User: The target is the Mn-dependent DtxR family transcriptional regulator from Amorphus.
Target sequence: MHLTDQEFDVLAALARLHNDHGEYIAADTLAGTVSGSDRRVVANVLHGLSDKQCVEFDDQDRVTITEAGAAALKAI
Starting minibinder, the first parent: QLSARDRRRRRSIYRIYFRLQDEYEENGRTFPRPASDDTMYQAIVDALGGDRERLEALVDEDMRLMEEAEAAAAAA

Computed backbone of the complex, before any changes:
């Protein structure tokens, strides 16, 4: 699994928020924690991560990290 | 602007953070949750009992393994 630098940054931020807030995080909350990124950029990166099965969305535009996403952050 | 080596080092620090977090939580231990990238390194040092040299050794080994994996992939 190859993650771009943007994908890694967004996924790592999600993993940190997941530790503090539980299973699903509002996309707007995540965007607020990714320095220098607007909401649309973060949303596009999240959809790319979803295509790679690293995140999942619920029906309320909230997102969680998957087991594959957690493994990608730890993989060499 | 970060160099390619500096970006790899940053990703290595994040991998170590998430791996140690898993290890600590599996053993029922609390692991630091840094507020930002700027405090990530020191949070890991604190979790290692102040052992900065051990963290540097972990980072060096992680970066070496990453370079080896990239070289192996390029040769394939």
């Amino acid at each position: 699994m190859h993650l771009t630098d943007q994908e890694f940054d967004v996924l790592a931020a999600l993993a940190r928020l997941h530790n503090d807030h539980g299973e699903y995080i509002a996309a707007d909350t995540l965007a607020g924690t990714v320095s220098g990124s607007d909401r649309r950029v973060v949303a596009n990166v999240l959809h790319g991560l979803s295509d790679k099965q690293c995140v999942e969305f619920d029906d309320q535009d909230r997102v969680t990290i998957t087991e594959a996403g957690a493994a990608a952050l730890k993989a060499i | 602007q970060l160099s390619a080596r500096d970006r790899r080092r940053r990703r290595s620090i994040y991998r170590i953070y998430f791996r140690l977090q898993d290890e600590y939580e599996e053993n029922g231990r609390t692991f630091p949750r840094p507020a930002s990238d700027d405090t990530m390194y020191q949070a890991i040092v604190d979790a290692l009992g102040g052992d900065r040299e051990r963290l540097e050794a972990l980072v060096d080994e992680d970066m070496r393994l990453m370079e080896e994996a990239e070289a192996a992939a390029a040769a394939a």
All structures and binding effects discussed here are computed predictions; none has been measured in a laboratory. Predict the consequence of A35R for target engagement.

Advisor: Probably no change in engagement, so the parent stays as it is. A35 sits in the loop between the binder's first two helices, where its small side chain only grazes the target's R16. In the model, R35 reaches the target's D20 and forms a salt bridge. The charges match, yet the gain doesn't register. One possible reason is that the parent's R33, in the same loop, already pairs with D20.

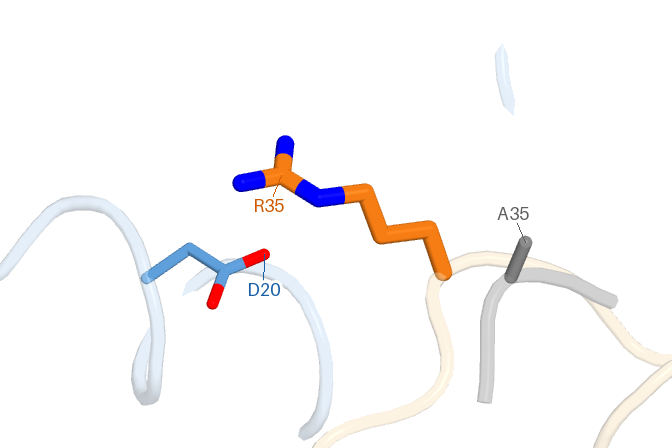
A35R, with the old side chain in gray, the new one in orange and the target's D20 in blue. Dashes in these pictures mark polar contacts in a single prediction; the text goes by what most predictions agree on, which may be fewer bonds.

User: How would you describe the impact of R7K plus S36M on binding?

Advisor: Negligible, most likely, and the parent is again kept. R7 is on helix 1 and makes a salt bridge with the target's D5. K7 is also positively charged and keeps that bridge, which probably explains why so little changes. S36, in the loop, lies at the edge of the target's R16, and M36 does no more there. Elsewhere, the binder's M66 loses its packing against the target's I76, with no visible cost to the prediction.

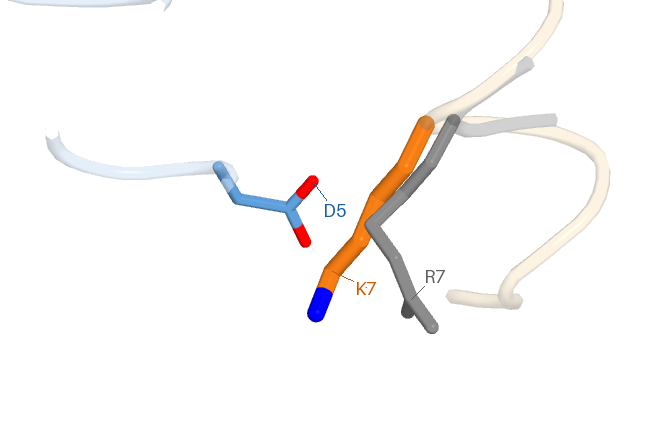
R7K beside the target's D5.

User: Does the combination of R7M, F18Y and R33M disrupt the binder's association with the target?

Advisor: Yes, association is predicted to be disrupted, plainly though not drastically, and the parent remains. Three contacts are at stake. R7 pairs with the target's D5. F18, on helix 1, packs against the target's A12, A15, L73 and K74. R33, in the loop, pairs with D20 and also holds N19. The model gives no reliable placement for the variant, so its new contacts can't be read. Methionine can't form a salt bridge, so losing two positive charges opposite D5 and D20 may well contribute, but the three substitutions can't be separated.

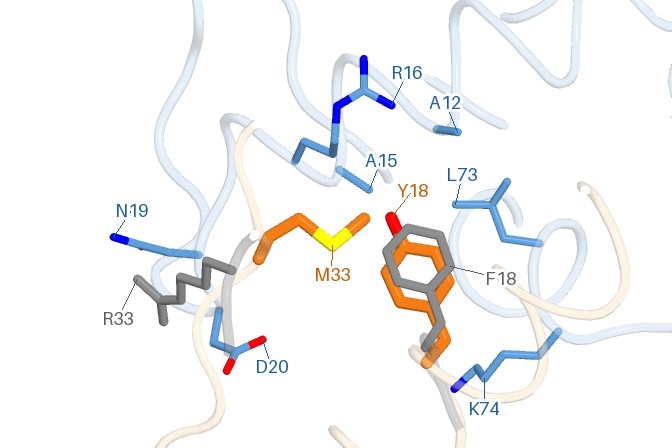
F18Y and R33M, with the target's A12, A15, R16, N19, D20, L73 and K74.

User: I would be grateful to learn whether the R11Q, D22E and L65F variant is expected to keep, gain or lose binding to the target.

Advisor: It is likely to lose binding, and by a large margin, so the parent stands. On helix 1, R11 forms a salt bridge with the target's D5, hydrogen-bonds to the backbone of L3 and packs on F8. D22, further along that helix, pairs with the target's K74. L65, on helix 3, packs on I76. Q11 is polar but uncharged, so it can't replace the bridge to D5. E22 keeps its negative charge, which makes its part harder to guess. With no dependable modelled pose, the blame can't be divided.

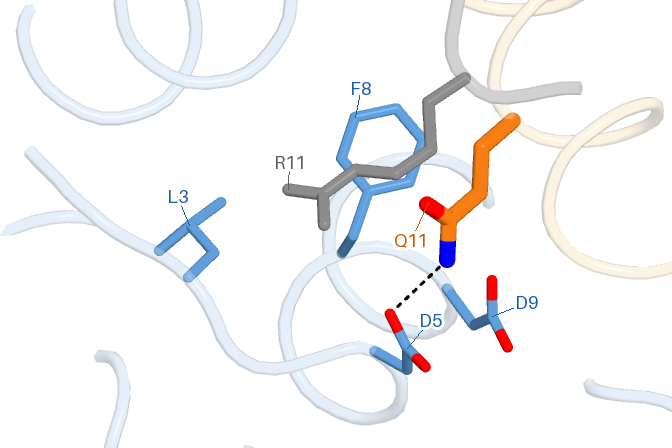
R11Q near the target's L3, D5, F8 and D9.

User: I'm planning to introduce R15E. What happens to binding?

Advisor: Binding is predicted to decrease sharply, so the parent is retained. R15 lies on helix 1 against the target's K74 and I76. By charge alone, a glutamate near K74 might look attractive. But R15 is there as a packing residue, and its long, partly greasy side chain can cover I76 in a way that the shorter, acidic E15 probably can't. The variant's own contacts aren't predicted clearly enough to confirm this. Since this is a single substitution, the loss does belong to position 15.

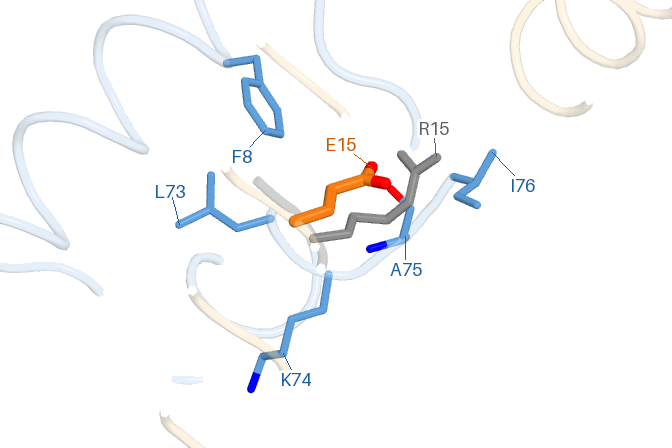
R15E facing the target's F8, L73, K74, A75 and I76.

User: If R33T and A69E were adopted together, would they be worth keeping for binding purposes?

Advisor: Yes, binding is expected to improve with them, and this variant becomes the new parent. In the loop, R33 had a salt bridge with the target's D20 and contacts with N19. T33 gives up the bridge but hydrogen-bonds to D20 and packs on D20 and R16. A small, neutral, polar side chain may suit this spot because it can still bond to D20 without placing a positive charge beside R16. E69, on helix 3, only skims I76, as A69 did. The binder's D62 now packs on I76, while R19 loses a hydrogen bond to the backbone of K74 and D37 loses its salt bridge with R16. The gain belongs to the pair, not to either substitution alone.

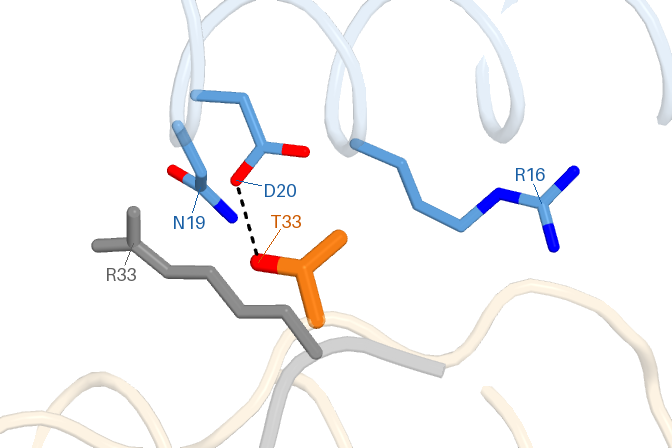
R33T beside the target's R16, N19 and D20.

User: With T33 and E69 now in the parent, predict the consequence of Y14E, F18I and L65M for target engagement.

Advisor: Probably much weaker engagement; the parent is unchanged. Y14, on helix 1, packs on the target's F8 and A12 and hydrogen-bonds to R16. One helical turn on, F18 covers A15, L73 and K74, and L65 on helix 3 touches I76. A glutamate at 14 could attract R16, but it is a poor substitute for an aromatic ring against F8 and A12. I18 stays greasy but is smaller than phenylalanine. That may add up to a thinner core, though no trustworthy pose emerges and the three effects stay entangled.

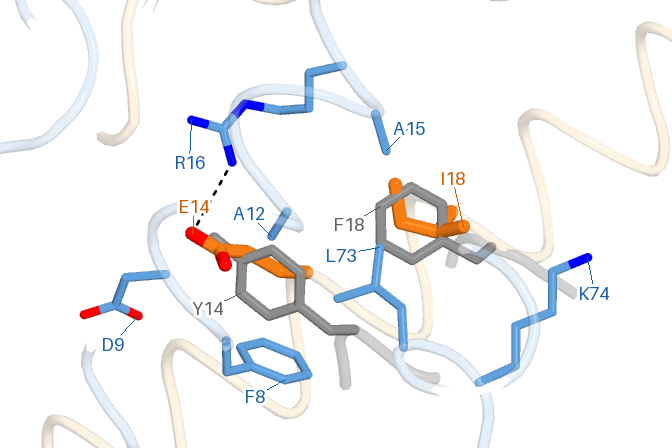
Y14E and F18I, with the target's F8, D9, A12, A15, R16, L73 and K74.

User: How would you describe the impact of T33M with D62F on binding?

Advisor: Negative, most likely, and strongly so, which leaves the parent in place. T33 hydrogen-bonds to the target's D20 and packs on D20 and R16; D62, on helix 3, rests against I76. Methionine has no group to hydrogen-bond with D20, a likely weakness in the loop. F62 is greasy, as I76 is, so its share of the loss is unclear. The new contacts aren't resolved, and the two substitutions were not tested apart.

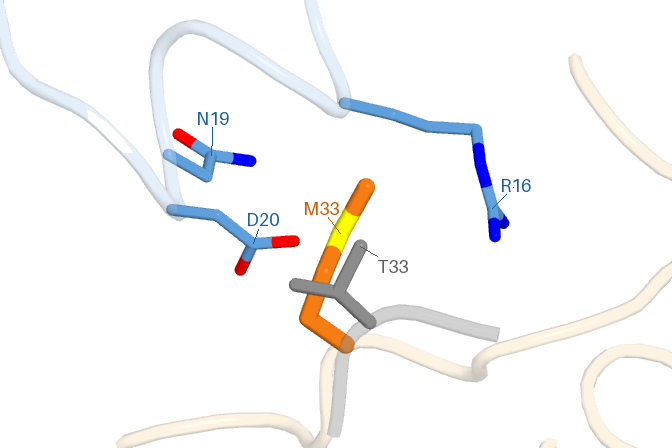
T33M next to the target's R16, N19 and D20.

User: Does R10N together with L65I disrupt the binder's association with the target?

Advisor: Yes, the prediction is of severe disruption, and the parent carries on. R10, on helix 1, forms a salt bridge with the target's D9. N10 is neutral, so that bridge can't survive, and this is a reasonable suspect. L65I looks milder, trading one greasy side chain for another of the same size against I76, but it can't be cleared. The model doesn't settle on a pose that would show where either new residue goes.

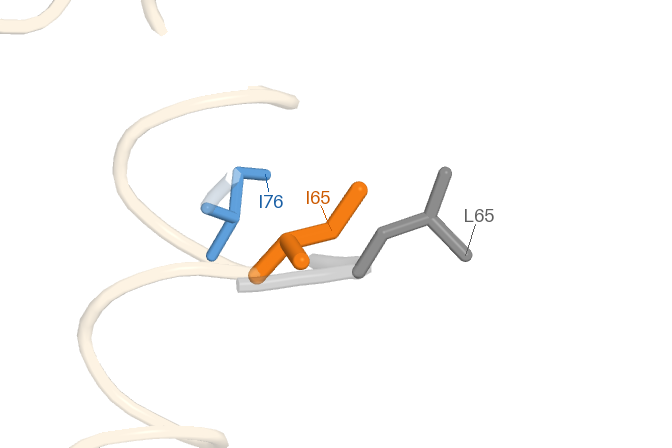
L65I against the target's I76.

User: I would be grateful to learn whether the F18W and T33W variant is expected to keep, gain or lose binding to the target.

Advisor: It is likely to lose binding heavily, so the parent holds. F18 sits among the target's A15, L73 and K74, while T33 bonds to D20 in the loop. Tryptophan is aromatic, but it is bulkier than phenylalanine and far bulkier than threonine. Crowding at one or both sites is a fair inference, not an observation, because the placement of the new side chains is uncertain.

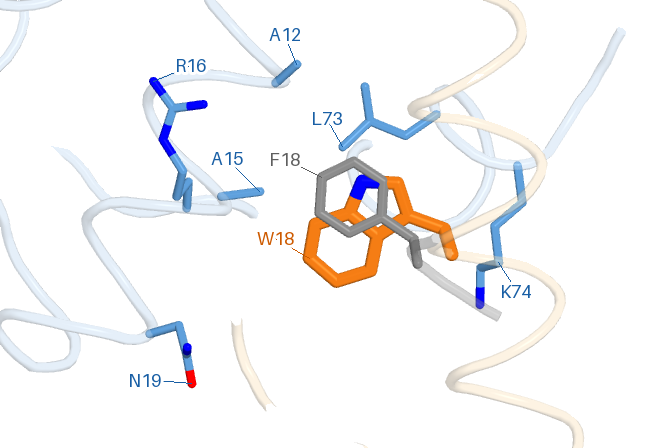
F18W, with the target's A12, A15, R16, N19, L73 and K74.

User: I'm planning to introduce A73H. What happens to binding?

Advisor: Binding is predicted to fall steeply, and the parent is kept. A73 is near the end of helix 3 and has no steady contact with the target; H73 has none either. Around it, R19 regains its hydrogen bond to the backbone of K74, D37 regains its salt bridge with R16, and E69 packs on I76, while D62 leaves I76. On paper that looks like a fair exchange, so the contacts don't explain the drop.

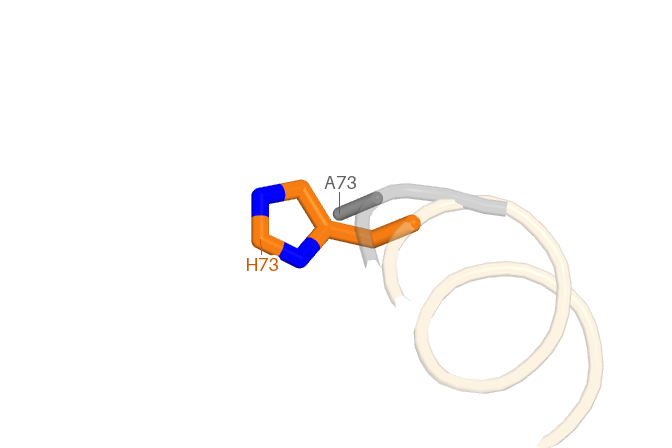
A73H, with no target residue close enough to be drawn.

User: If L65F were adopted, would it be worth keeping for binding purposes?

Advisor: No, binding is expected to decline badly with it, and the parent stays. L65 packs on the target's I76 from helix 3, and F65 still does. The contact survives, so its loss can't be the reason; the larger ring may simply fit less well. This single substitution also sheds light on the earlier trio of R11Q, D22E and L65F: L65F alone is enough for a large predicted loss, at least in this parent.

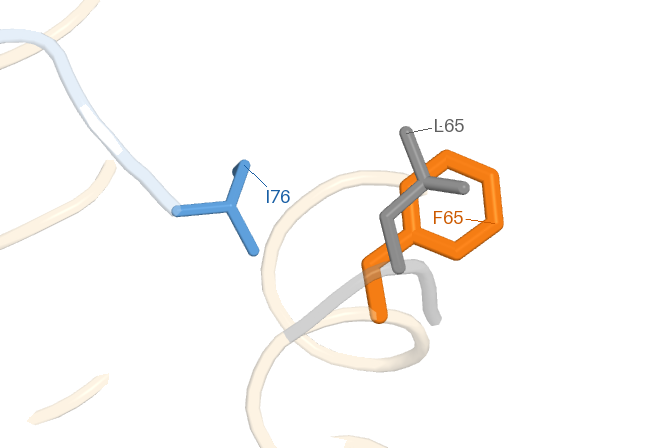
L65F and the target's I76.

User: Predict the consequence of R15N and D22N for target engagement.

Advisor: Probably far weaker engagement, with no change of parent. In this parent R15 packs on the target's K74, A75 and I76, and D22 makes a salt bridge with K74, both from helix 1. N15 is short and polar, so it likely covers I76 poorly, as E15 seemed to. N22 lacks the negative charge that pairs with K74. Either could hurt, but the pair can't be split, and the model offers no firm contacts for the new residues.

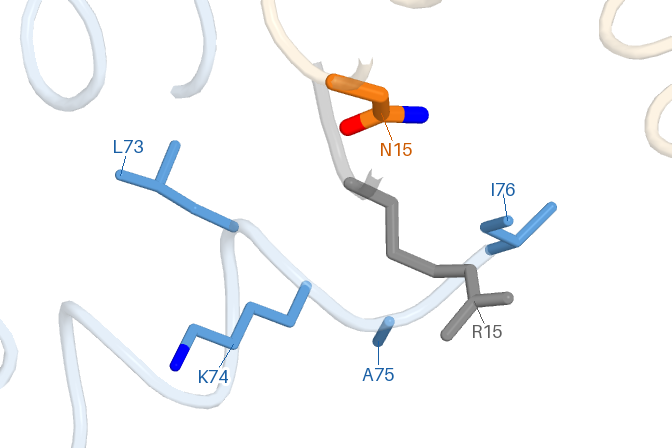
R15N facing the target's L73, K74, A75 and I76.

User: How would you describe the impact of R15I, T33N and M66I on binding?

Advisor: Positive, most likely, and this variant becomes the parent. I15 packs on the target's F8, K74 and I76. A greasy side chain suits F8 and I76, and it removes a positive charge from beside K74. N33 keeps a hydrogen bond to D20 and adds one to the backbone of R16. I66, on helix 3, still packs on I76, as M66 did. F18 now reaches A12 but leaves K74, and R19 again hydrogen-bonds to the backbone of K74. One blemish is that the binder's E70 comes close to the target's D5, and both are negative. The credit is shared among the three substitutions.

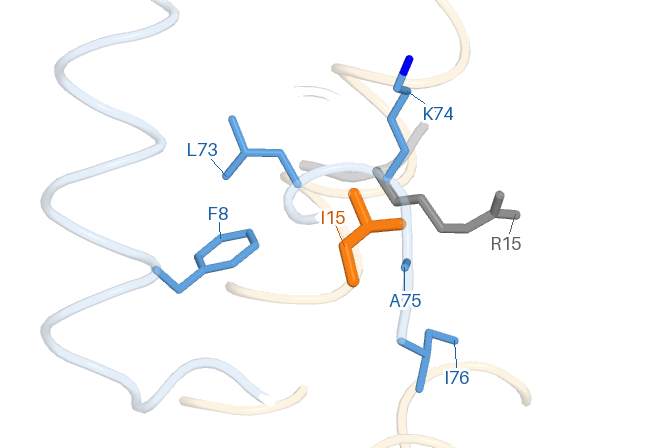
R15I with the target's F8, L73, K74, A75 and I76.

User: Working from that parent, does R7Y disrupt the binder's association with the target?

Advisor: Yes, association is predicted to be disrupted, to a clear but not extreme degree, so the parent isn't replaced. R7 holds the target's D5 through a salt bridge. Y7 still packs on D5 but has no positive charge to offer it. That is probably the cost, and it agrees with R7K, which kept the charge and the bridge and came out about even.

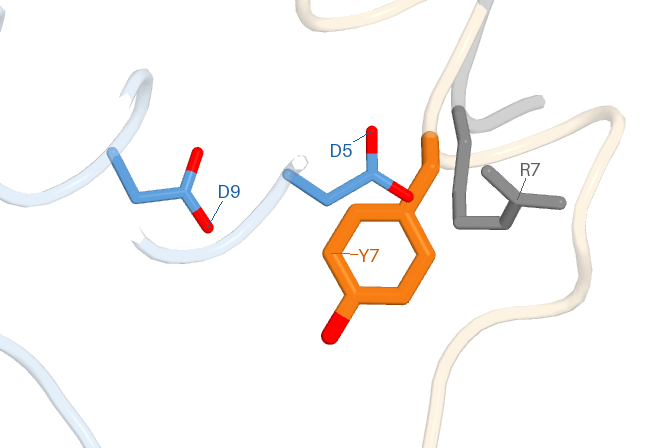
R7Y near the target's D5 and D9.

User: I would be grateful to learn whether the Y17S and R19Y variant is expected to keep, gain or lose binding to the target.

Advisor: It is likely to lose binding by a wide margin; the parent remains. Both residues are on helix 1. Y17 has only a marginal contact with the target's N19, whereas R19 hydrogen-bonds to the backbone of K74 and packs on its side chain. R19 therefore has more to lose, and tyrosine is a shorter, uncharged replacement. That is only a hint, since the pose is unclear and the substitutions came together.

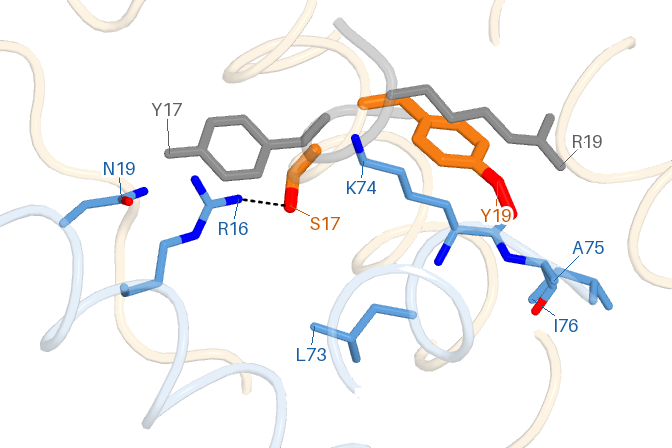
Y17S and R19Y, with the target's R16, N19, L73, K74, A75 and I76.

User: I'm planning to introduce R10Y and D62E. What happens to binding?

Advisor: Binding is predicted to drop a long way, and the parent is kept. R10 had a salt bridge with the target's D9; Y10 has no charge to pair and merely brushes it. The neighbouring R7 picks up a salt bridge with D9, but that doesn't rescue the variant. On helix 3, D62 packed on I76, and E62 hardly meets it. Losing the charge at 10 is a plausible cause, as with R10N, though each time another substitution was present.

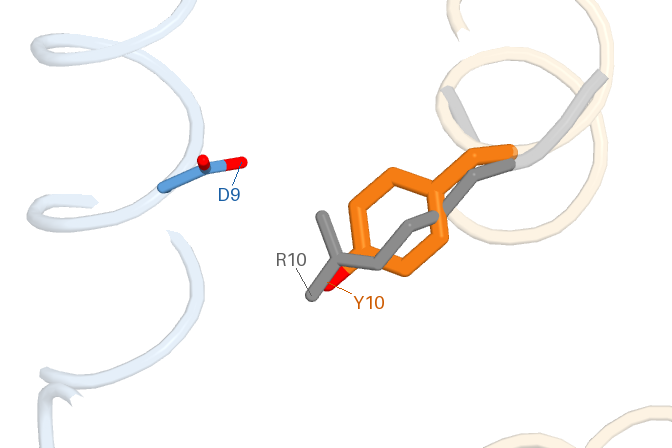
R10Y beside the target's D9.

User: If F18I and S36E were adopted, would they be worth keeping for binding purposes?

Advisor: No, binding is expected to decline severely with them, and the parent stands. F18 now packs on the target's A12, A15, R16 and L73. I18 is greasy but smaller and not aromatic, so it probably fills that space less well. S36 sits at the margin of R16, where a glutamate's negative charge might have been welcome; any such benefit doesn't show. The new contacts can't be read with confidence, and the shares remain unknown.

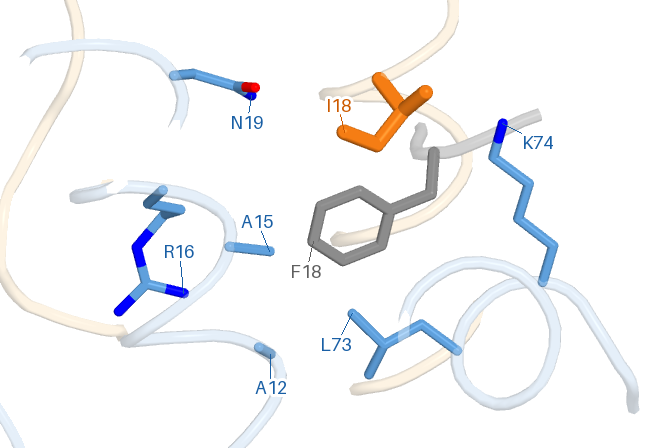
F18I among the target's A12, A15, R16, N19, L73 and K74.

User: Predict the consequence of A73H for target engagement, now in the parent with I15, N33 and I66.

Advisor: Probably stronger engagement this time, and the variant becomes the parent. Here A73 already packs on the target's H2, and H73 keeps that contact with a larger, polar, aromatic side chain. E69, on the same helix, gains a hydrogen bond to H2, which may be part of the benefit. I15 gives up its contact with I76. The same substitution was predicted to be very harmful in the earlier parent, where position 73 had no steady contact. Its value depends on the surrounding design.

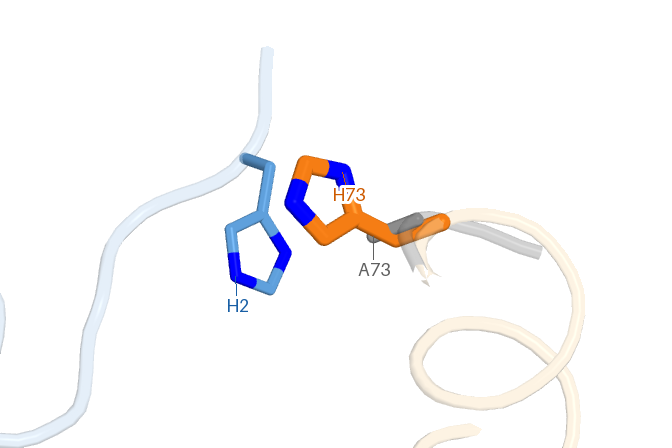
A73H against the target's H2.

User: Which design is the best overall, and how does it differ from the start?

Advisor: It is this last variant, predicted to bind far better than the starting design. It carries R15I, R33N, M66I, A69E and A73H.
Final design: QLSARDRRRRRSIYIIYFRLQDEYEENGRTFPNPASDDTMYQAIVDALGGDRERLEALVDEDMRLIEEEEAAHAAA

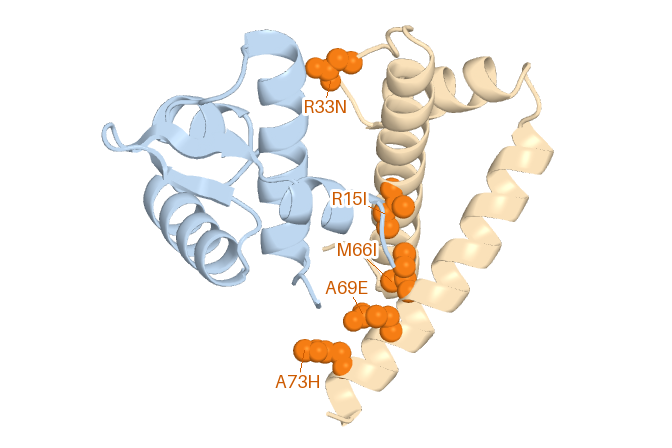
The whole final complex, with the target in pale blue, the binder in pale orange and the side chains that differ from the start as orange spheres.

User: So what does this target want from a binder?

Advisor: The predictions favor a first helix that does most of the work, with positive charges at one end and a greasy, aromatic middle. Position 7 should stay positive to meet the target's D5: lysine holds even, while tyrosine alone costs binding. Arginines at 10 and 11 pair with D9 and D5, and every variant that removes one fares much worse, though always alongside other substitutions.

Y14 and F18 cover F8, A12, A15 and L73. Tyrosine, isoleucine and tryptophan at 18 all appear in losing variants, never alone, so phenylalanine is the safer choice. Position 15 favors a side chain that can pack on F8, K74 or I76. Isoleucine belongs to an improved trio, glutamate alone is very damaging, and asparagine fails in company. R19 and D22 both engage K74 and are best left alone, with the same caution about paired tests.

In the loop, position 33 favors a small polar residue that hydrogen-bonds to D20. Threonine and asparagine both appear in improved variants, while methionine and tryptophan appear only in losing ones. An extra arginine at 35 adds a salt bridge but no predicted gain.

On helix 3, I76 wants modest greasy contacts. L65 should stay, since phenylalanine alone is very harmful there, and isoleucine at 66 is compatible with improvement. E69 and H73 can engage H2, but H73 helps only in the later parent, so it needs retesting whenever its surroundings change. Avoid swapping out the charges that face D5, D9 and K74, forcing bulk into positions 33 and 65, and adding negative charge near D5, where E70 already sits close. Above all, don't judge a substitution by its contact list alone: L65F keeps its contact and is still predicted to lose badly.